# Antibody mutations against a Corynebacterium phosphopantetheine-binding protein

Target, a phosphopantetheine-binding protein from Corynebacterium: MTAQRDRVAEFVCEILYIDDEDLIDGDDTDLREFGLDSVRFMMLLDALELTGEEGVVQRIFAVPTIRTLVEETCRR

Starting antibody Fv and first template, numbered sequentially along each chain: VH: QVQLQQSRAELARPGASVKMSCKASGYISPYARFQWVKQRPGQALEWIGYIYPDDGSTKNNQKFKDKATLTADKSSSTAYMQLSSLTSDDSAVYYCARRSPLSDYWGQGTTLTVSS VL: DIVLTQSPAILSVTPGDSVSLSCRASQSVLLVLHWYQQRSHESPRLLITYATLRFSGIPSRFSGNGSGTDFTLNINSVETEDFGMYFCQQTFQLPITFGGGTKLEIK

This is the structural model for those sequences.
């Protein structure tokens, strides 16, 4: 899952205008702290192909971290 | 500056196959994907599919499953689309595009004419 | 497949007019709807992404709104360079689909 984590991290950093060093809690960093509004949230899910299923969207919304995103991309 | 250069126009007979190319120049994230889109004259765009050049994985519109085959050469930043068993319905302009969350680059299009 | 229905099919205006173009989805796409411009003999150009976000380099006279199933592209004070085709696109669910387009033409 390292390749998926790297892909997720690149999209997160691109969308939120941050560097990997800004993720002080690593993959458990709460992405809402970097201006993750509804538009940016949907942009991220769309880029990762995690839209189309409401349950996936809801699980990520509850815990918006790289770890959750990676887990959901691997589950699909 | 990112540019997508598509291969030149094609003329083909029914039943033949053609292979088009799309070469990216300039920096594009390795996680950006190549998309392919069909447009018949005066009509809407149809999504064919996309390919991730880093691992060669694809997502394809079921409508084009037996029509279009997508491949990529990571080292040359080039994507390919092969169209098989051509019919007059395949006559169109075919666009490639590279999309990431904050970027959207389109090629100039390749015109395919299928005539008997 | 998610069907995007655009209206009107043709919109005839004079430069300086303000217009709104409609896109309706057959089911909710949340905010995952994009607007493209295509001038005659050109490749598509992304104007608005994720319903409301103006893409880099796009003039402020273009704006978008909507969510779910009903979306609008607004063009304030149409300029001569704005005439052409406008397509909406959803990327919420595969297959990616486009609307049939609205032609913006000079009256």
């Amino acid at each position: 899952m390292t390749a998926q984590r790297d892909r997720v991290a690149e999209f997160v950093c691109e969308i939120l205008y941050i560097d990997d060093e800004d993720l002080i809690d690593g993959d458990d960093t709460d992405l809402r702290e970097f201006g993750l509004d509804s538009v940016r949230f949907m942009m991220l899910l769309d880029a990762l192909e995690l839209t189309g299923e409401e349950g996936v969207v809801q699980r990520i919304f509850a815990v918006p971290t790289i770890r959750t995103l990676v887990e959901e991309t691997c589950r699909r | 500056q990112v540019q997508l250069q598509q291969s030149r126009a094609e003329l083909a007979r029914p039943g033949a196959s053609v292979k088009m190319s799309c070469k990216a120049s300039g920096y594009i994230s390795p996680y950006a994907r190549f998309q392919w889109v069909k447009q018949r004259p005066g009509q809407a765009l149809e999504w064919i599919g996309y390919i991730y050049p880093d691992d060669g994985s694809t997502k394809n519109n079921q409508k084009f499953k037996d029509k279009a085959t997508l491949t990529a050469d990571k080292s040359s930043s080039t994507a390919y689309m092969q169209l098989s068993s051509l019919t007059s319905d395949d006559s169109a302009v075919y666009y490639c595009a590279r999309r990431s969350p904050l970027s959207d680059y389109w090629g100039q299009g390749t015109t395919l004419t299928v005539s008997s | 497949d998610i069907v995007l229905t655009q209206s009107p099919a043709i919109l005839s205006v004079t430069p300086g007019d303000s217009v709104s173009l409609s896109c309706r989805a057959s089911q909710s796409v949340l905010l995952v709807l994009h607007w493209y411009q295509q001038r005659s003999h050109e490749s598509p150009r992304l104007l608005i992404t994720y319903a409301t976000l103006r893409f880099s380099g796009i003039p402020s006279r273009f704006s978008g709104n909507g969510s779910g199933t009903d979306f609008t592209l607004n063009i304030n004070s149409v300029e001569t360079e704005d005439f052409g085709m406008y397509f909406c696109q959803q990327t919420f669910q595969l297959p990616i689909t486009f609307g049939g387009g609205t032609k913006l033409e000079i009256k």

All structures and binding effects described here came from calculation, not from measurement.

## Step 1: heavy p.Tyr31Arg, light p.Leu31Tyr and p.Leu53Tyr

Heavy Tyr31 (CDR-H1) lay against target Asp6, Arg7, Glu10 and Phe11. Light Leu31 (CDR-L1) touched target Ser38, Val39 and Met42, and light Leu53 (CDR-L2) touched Val39. Computed binding went down sharply, and no reliable complex emerged. Charge repulsion near target Arg7 or crowding by the tyrosines may have been responsible.

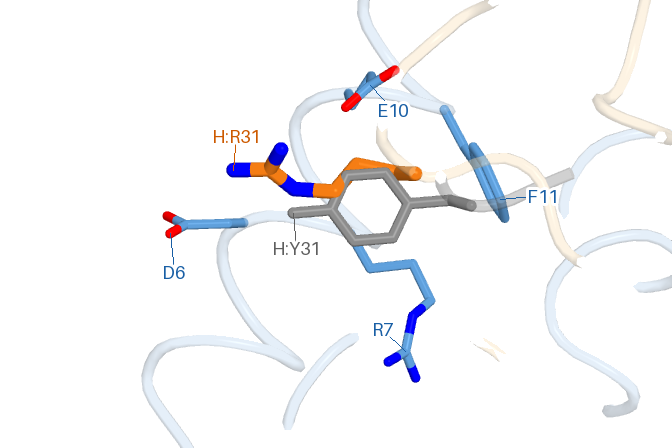
Heavy p.Tyr31Arg near target Asp6, Arg7, Glu10 and Phe11, with the old side chain gray, the new one orange and target residues blue. The close-ups each come from a single predicted structure, whose polar contacts are dashed; a bond that most other predictions lack is treated as absent in the text.

## Step 2: heavy p.Pro30Lys and p.Arg33Lys, light p.Leu53Ile

In CDR-H1, Pro30 grazed target Glu10 and Arg33 formed a salt bridge with target Glu49; light Leu53 touched target Val39. The variant scored level with the template and was set aside. Lys30 found no lasting partner, while Lys33 and Ile53 kept the old contacts, as their conserved chemistry would suggest.

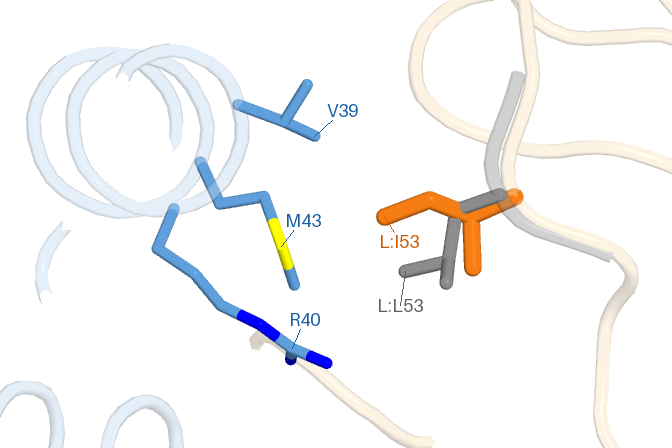
Light p.Leu53Ile beside target Val39, Arg40 and Met43.

## Step 3: heavy p.Asp54Ser

Heavy Asp54 (CDR-H2) had no stable contact with the target. Computed binding was essentially unchanged, and the template stayed. Serine also made no stable contact, so there was apparently little to lose or gain.

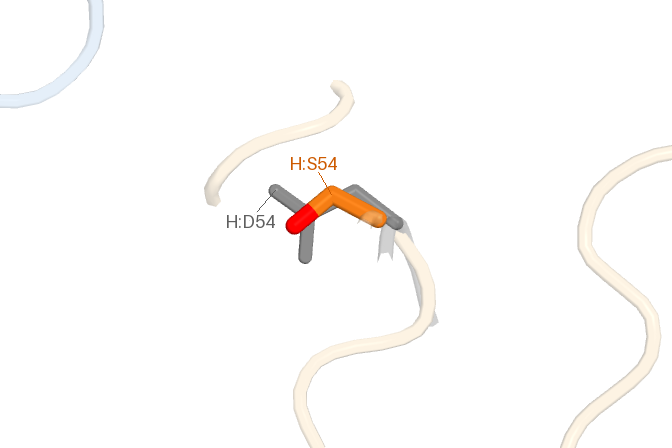
Heavy p.Asp54Ser, with no target residue near enough to draw.

## Step 4: heavy p.Tyr52Gln, p.Ser100Tyr and p.Leu102Asn

Tyr52 (CDR-H2) hydrogen-bonded to target Arg7 and Glu49. In CDR-H3, Ser100 and the Leu102 backbone bonded to target Glu14, and Leu102 also touched Tyr17 and Met43. The calculation showed no preference, so the template was retained. Gln52 only brushed target Arg7, but Tyr100 bonded to target Glu10, and Asn102 to Tyr17 and the Glu14 backbone. Gains plausibly offset losses.

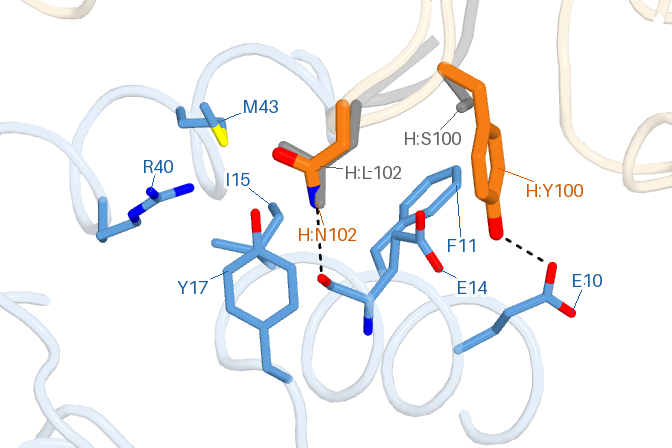
Heavy p.Leu102Asn and p.Ser100Tyr near target Glu10, Phe11, Glu14 and Tyr17.

## Step 5: heavy p.Ser29Tyr and p.Leu102Phe, light p.Leu53Ile

Heavy Ser29 (CDR-H1) hydrogen-bonded to target Glu10, heavy Leu102 met target Glu14, Tyr17 and Met43, and light Leu53 met Val39. This combination came out far behind in the prediction, without a dependable binding mode. Ile53 had been tolerated in step 2, which cast suspicion on the bulky aromatic rings.

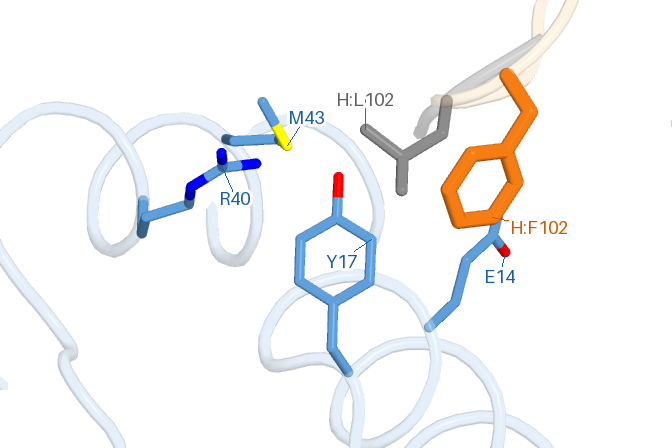
Heavy p.Leu102Phe, overlaid on the earlier pose, near target Glu14, Tyr17, Arg40 and Met43.

## Step 6: heavy p.Arg33Lys, light p.Tyr50Ile and p.Leu53Ile

Light Tyr50 (CDR-L2) rested on target Met42, Met43 and Asp46 and hydrogen-bonded to Asp46. Heavy Arg33 paired with target Glu49, and light Leu53 touched Val39. The variant scored above the template and replaced it.

Ile50 kept the nonpolar contacts without the hydrogen bond, Lys33 and Ile53 kept their partners, and light Val32 reached target Thr51. A compact aliphatic group may have suited the methionine surface. The neutral step 2, which shared the other two mutations, pointed toward Ile50 without isolating it.

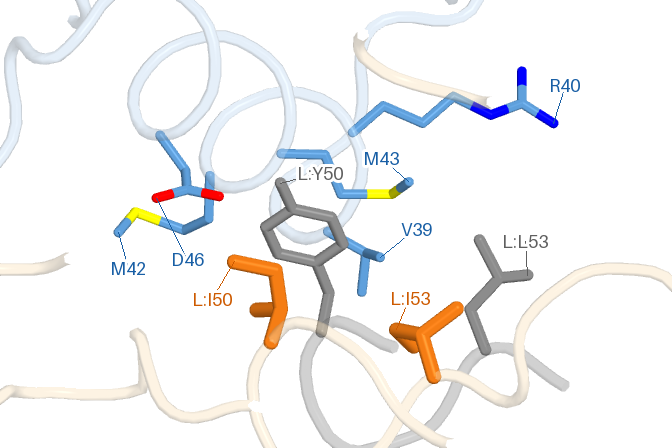
Light p.Tyr50Ile and p.Leu53Ile facing target Val39, Met42, Met43 and Asp46.

## Step 7: heavy p.Pro101Gln

Pro101 (CDR-H3) nestled among target Phe11, Glu14, Ile15 and Ala47. The calculation strongly disfavored glutamine and could not place the complex with confidence. A flexible, polar residue probably fitted this largely hydrophobic site poorly, and it also removed proline's restraint on the loop.

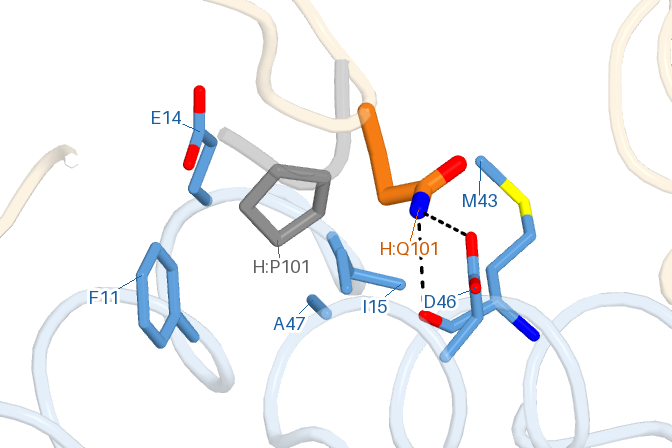
Heavy p.Pro101Gln among target Phe11, Glu14, Ile15 and Ala47.

## Step 8: heavy p.Ser29Asn and p.Pro101Ile, light p.Thr91Asp

Heavy Ser29 bonded to target Glu10 and light Thr91 (CDR-L3) to target Asp46, while heavy Pro101 occupied the site by Phe11. Computed binding fell steeply, leaving the pose uncertain. Asp91 would have faced a like charge, and isoleucine may have lacked the shape of proline; the causes could not be separated.

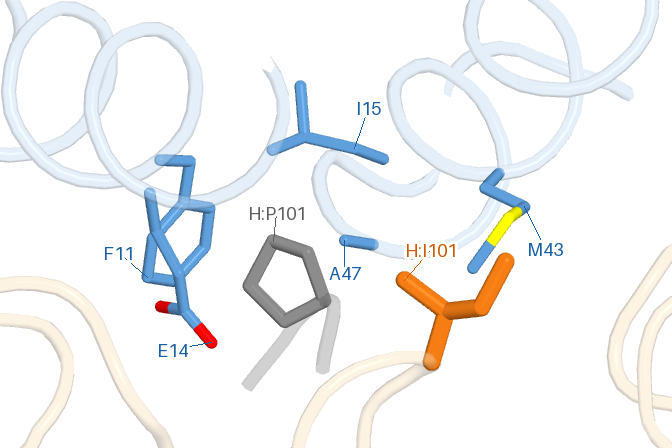
Heavy p.Pro101Ile, overlaid on the earlier pose, near target Phe11, Glu14, Ile15 and Ala47.

## Step 9: heavy p.Tyr31Phe, light p.Ile53Leu and p.Phe92Leu

Heavy Tyr31 covered target Asp6, Arg7, Glu10 and Phe11, and light Ile53 touched Val39. Light Phe92 (CDR-L3) lay on target Thr51 and Gly52, bonding to both through its backbone. The variant scored below the template. Leu53 added target Met43, but Phe31 lost Phe11 and Leu92 lost Gly52, losses that perhaps outweighed the gain.

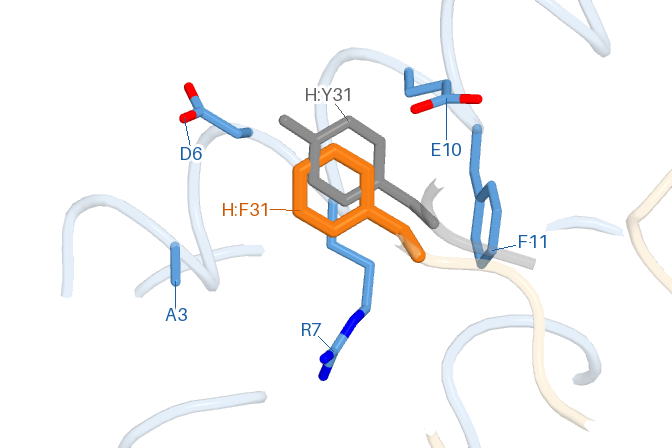
Heavy p.Tyr31Phe beside target Asp6, Arg7, Glu10 and Phe11.

## Step 10: heavy p.Arg99Lys

Arg99 (CDR-H3) made only glancing contact with target Asp46. Computed binding went up, and this variant became the template. Lys99 had no persistent target partner, so the contacts did not explain the gain.

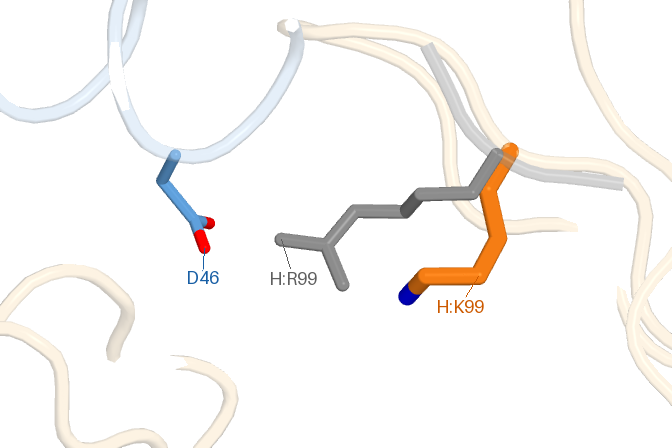
Heavy p.Arg99Lys near target Asp46.

## Step 11: heavy p.Tyr50Phe, p.Pro101Lys and p.Leu102Arg

Heavy Tyr50 (CDR-H2) hydrogen-bonded to target Glu49, while Pro101 and Leu102 together covered target Phe11, Glu14, Ile15, Tyr17 and Ala47. The prediction put this variant far behind, with no trustworthy pose. Phenylalanine removed the bonding hydroxyl, and long cationic side chains probably suited the nonpolar patch poorly despite nearby Glu14.

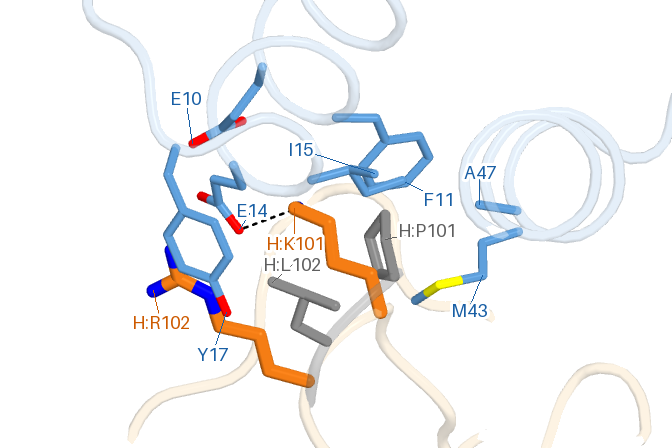
Heavy p.Pro101Lys and p.Leu102Arg near target Phe11, Glu14, Ile15 and Tyr17.

## Step 12: heavy p.Tyr31Glu, light p.Val32Ile and p.Phe92Leu

Heavy Tyr31 lay across target Asp6, Arg7, Glu10 and Phe11. Light Val32 (CDR-L1) touched target Asp46 and Thr51, and light Phe92 held Thr51 and Gly52. The set was heavily disfavored by the calculation. Glu31 gained a salt bridge to target Arg7 but sat beside acidic Asp6 and Glu10. Ile32 lost Asp46 and Leu92 lost its backbone bonds, so each mutation may have contributed.

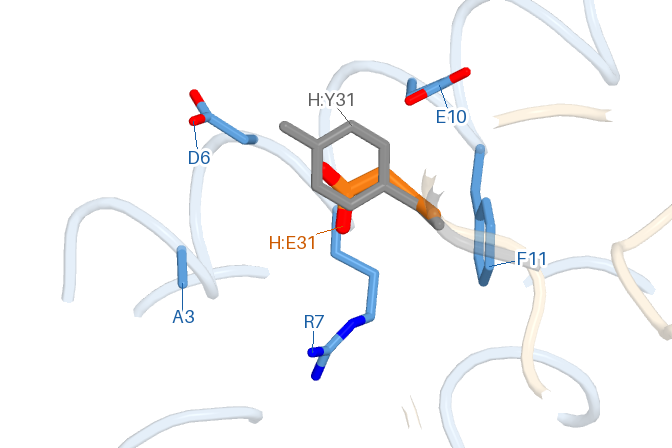
Heavy p.Tyr31Glu beside target Asp6, Arg7, Glu10 and Phe11.

## Step 13: heavy p.Asp54Glu, light p.His34Asn and p.Thr49Leu

In this template, heavy Asp54 formed a salt bridge with target Arg7. Light His34 (CDR-L1) skimmed target Asp46, and light Thr49 (framework) skimmed Met43. Computed binding went down. Glu54 and Asn34 held no stable contacts, and Leu49 remained marginal. Glutamate kept the charge, but its extra length may have misplaced it.

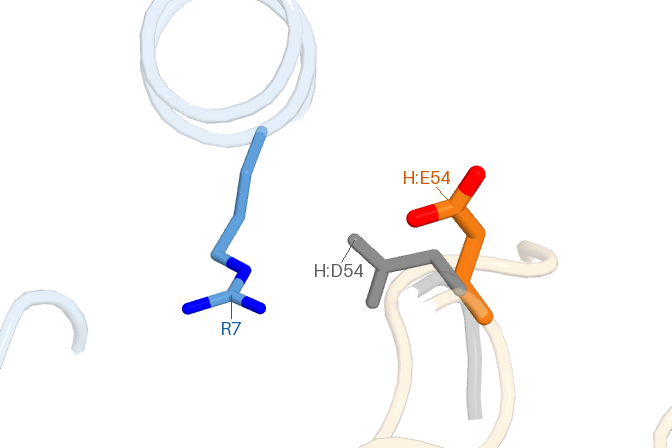
Heavy p.Asp54Glu near target Arg7.

## Step 14: heavy p.Ser100Thr, light p.Leu31Ile and p.Ile50Tyr

Heavy Ser100 bonded to target Glu14, light Leu31 now lacked a regular partner, and light Ile50 touched target Met42, Met43 and Asp46. The variant scored about the same as the template, which stayed. Thr100 kept its bond, Ile31 reached target Val39 and Met42, and Tyr50 bonded to Asp46 but left Met42. Heavy Lys33 lost its salt bridge, and the changes seemed to cancel.

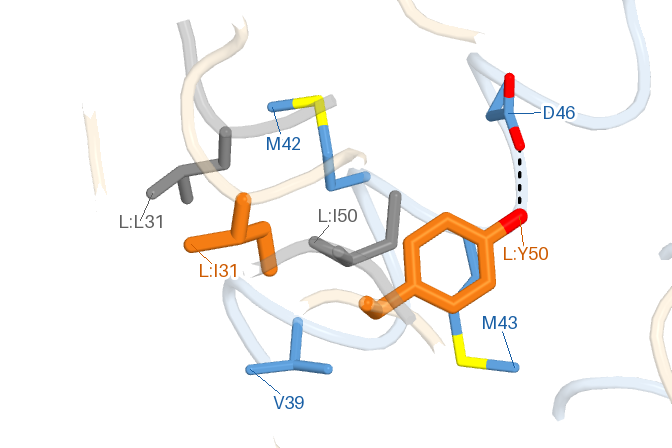
Light p.Ile50Tyr and p.Leu31Ile facing target Val39, Met42, Met43 and Asp46.

## Step 15: heavy p.Lys33Asn and p.Asp54Ser, light p.Ile50Tyr

Heavy Lys33 and Asp54 formed salt bridges with target Glu49 and Arg7, respectively, and light Ile50 lay on Met42, Met43 and Asp46. The variant came out behind in the prediction. Both bridges vanished, as did one between heavy Asp55 and target Arg7, while Tyr50 again traded Met42 for a bond to Asp46. The combined loss of charge pairing was a likely cause.

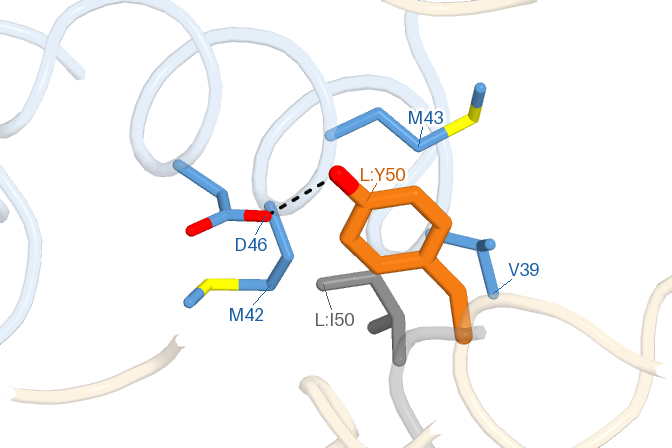
Light p.Ile50Tyr near target Val39, Met42, Met43 and Asp46.

## Step 16: heavy p.Asp54Ser and p.Ser57Asp, light p.Leu31Ile

In CDR-H2, Asp54 paired with target Arg7, which Ser57 only brushed; light Leu31 had no firm contact. The calculation favored this variant, and it became the template.

Ser54 merely grazed target Ala3 and Arg7, but Asp57 bridged to both Arg7 and Arg76, despite lying near acidic Glu49. Light Ile31 touched target Met42, and heavy Tyr52 gained a bond to the Ala47 backbone, although heavy Ser29 lost its bond to Glu10. Relocating the negative charge plausibly helped, but Asp57 was never tested alone.

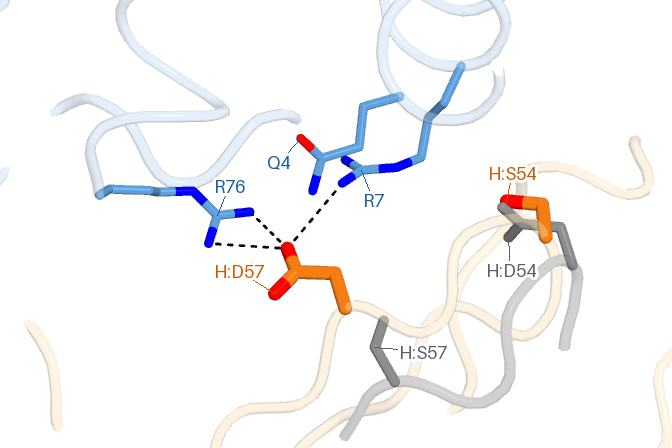
Heavy p.Ser57Asp and p.Asp54Ser near target Gln4, Arg7 and Arg76.

## The resulting design

The step 16 design was best overall, scoring far above the start with a confidently predicted interface. It carried heavy p.Arg33Lys, p.Asp54Ser, p.Ser57Asp and p.Arg99Lys, and light p.Leu31Ile, p.Tyr50Ile and p.Leu53Ile.

Final sequence: VH: QVQLQQSRAELARPGASVKMSCKASGYISPYAKFQWVKQRPGQALEWIGYIYPSDGDTKNNQKFKDKATLTADKSSSTAYMQLSSLTSDDSAVYYCARKSPLSDYWGQGTTLTVSS VL: DIVLTQSPAILSVTPGDSVSLSCRASQSVLIVLHWYQQRSHESPRLLITIATIRFSGIPSRFSGNGSGTDFTLNINSVETEDFGMYFCQQTFQLPITFGGGTKLEIK

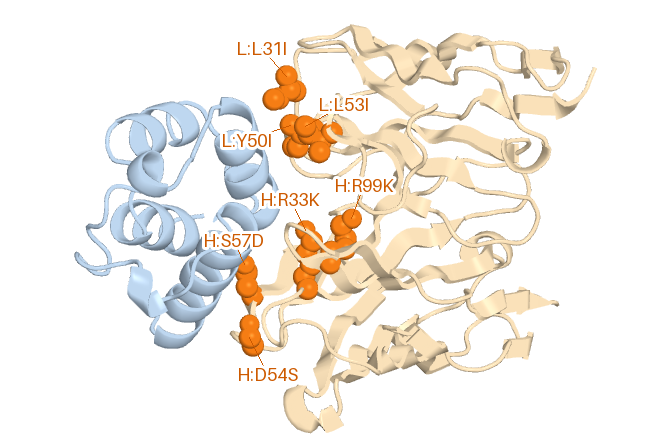
The final complex, with the target pale blue, the binder pale orange and side chains differing from the start as orange spheres.

## What the target wanted

The predictions favored compact nonpolar side chains on the target's hydrophobic surfaces: proline at heavy 101 against Phe11, Ile15 and Ala47, and isoleucines at light 31, 50 and 53 against Val39, Met42 and Met43. Every variant replacing heavy Pro101, heavy Tyr31 or light Phe92 fared worse, although only proline was tested alone.

Around these surfaces, the favored design placed heavy Asp55 and Asp57 at target Arg7, with Asp57 also reaching Arg76, and heavy Lys33 and Tyr52 at target Glu49. Small hydroxyl side chains at heavy 100 and light 91 bonded to target Glu14 and Asp46, respectively. Lysine was preferred to arginine at heavy 99, for no evident reason.

The calculations argued against polar replacements for heavy Pro101 and, less directly, against charges at heavy 31, an acid facing target Asp46, tyrosines at light 31 and 53, and stripping several salt bridges at once.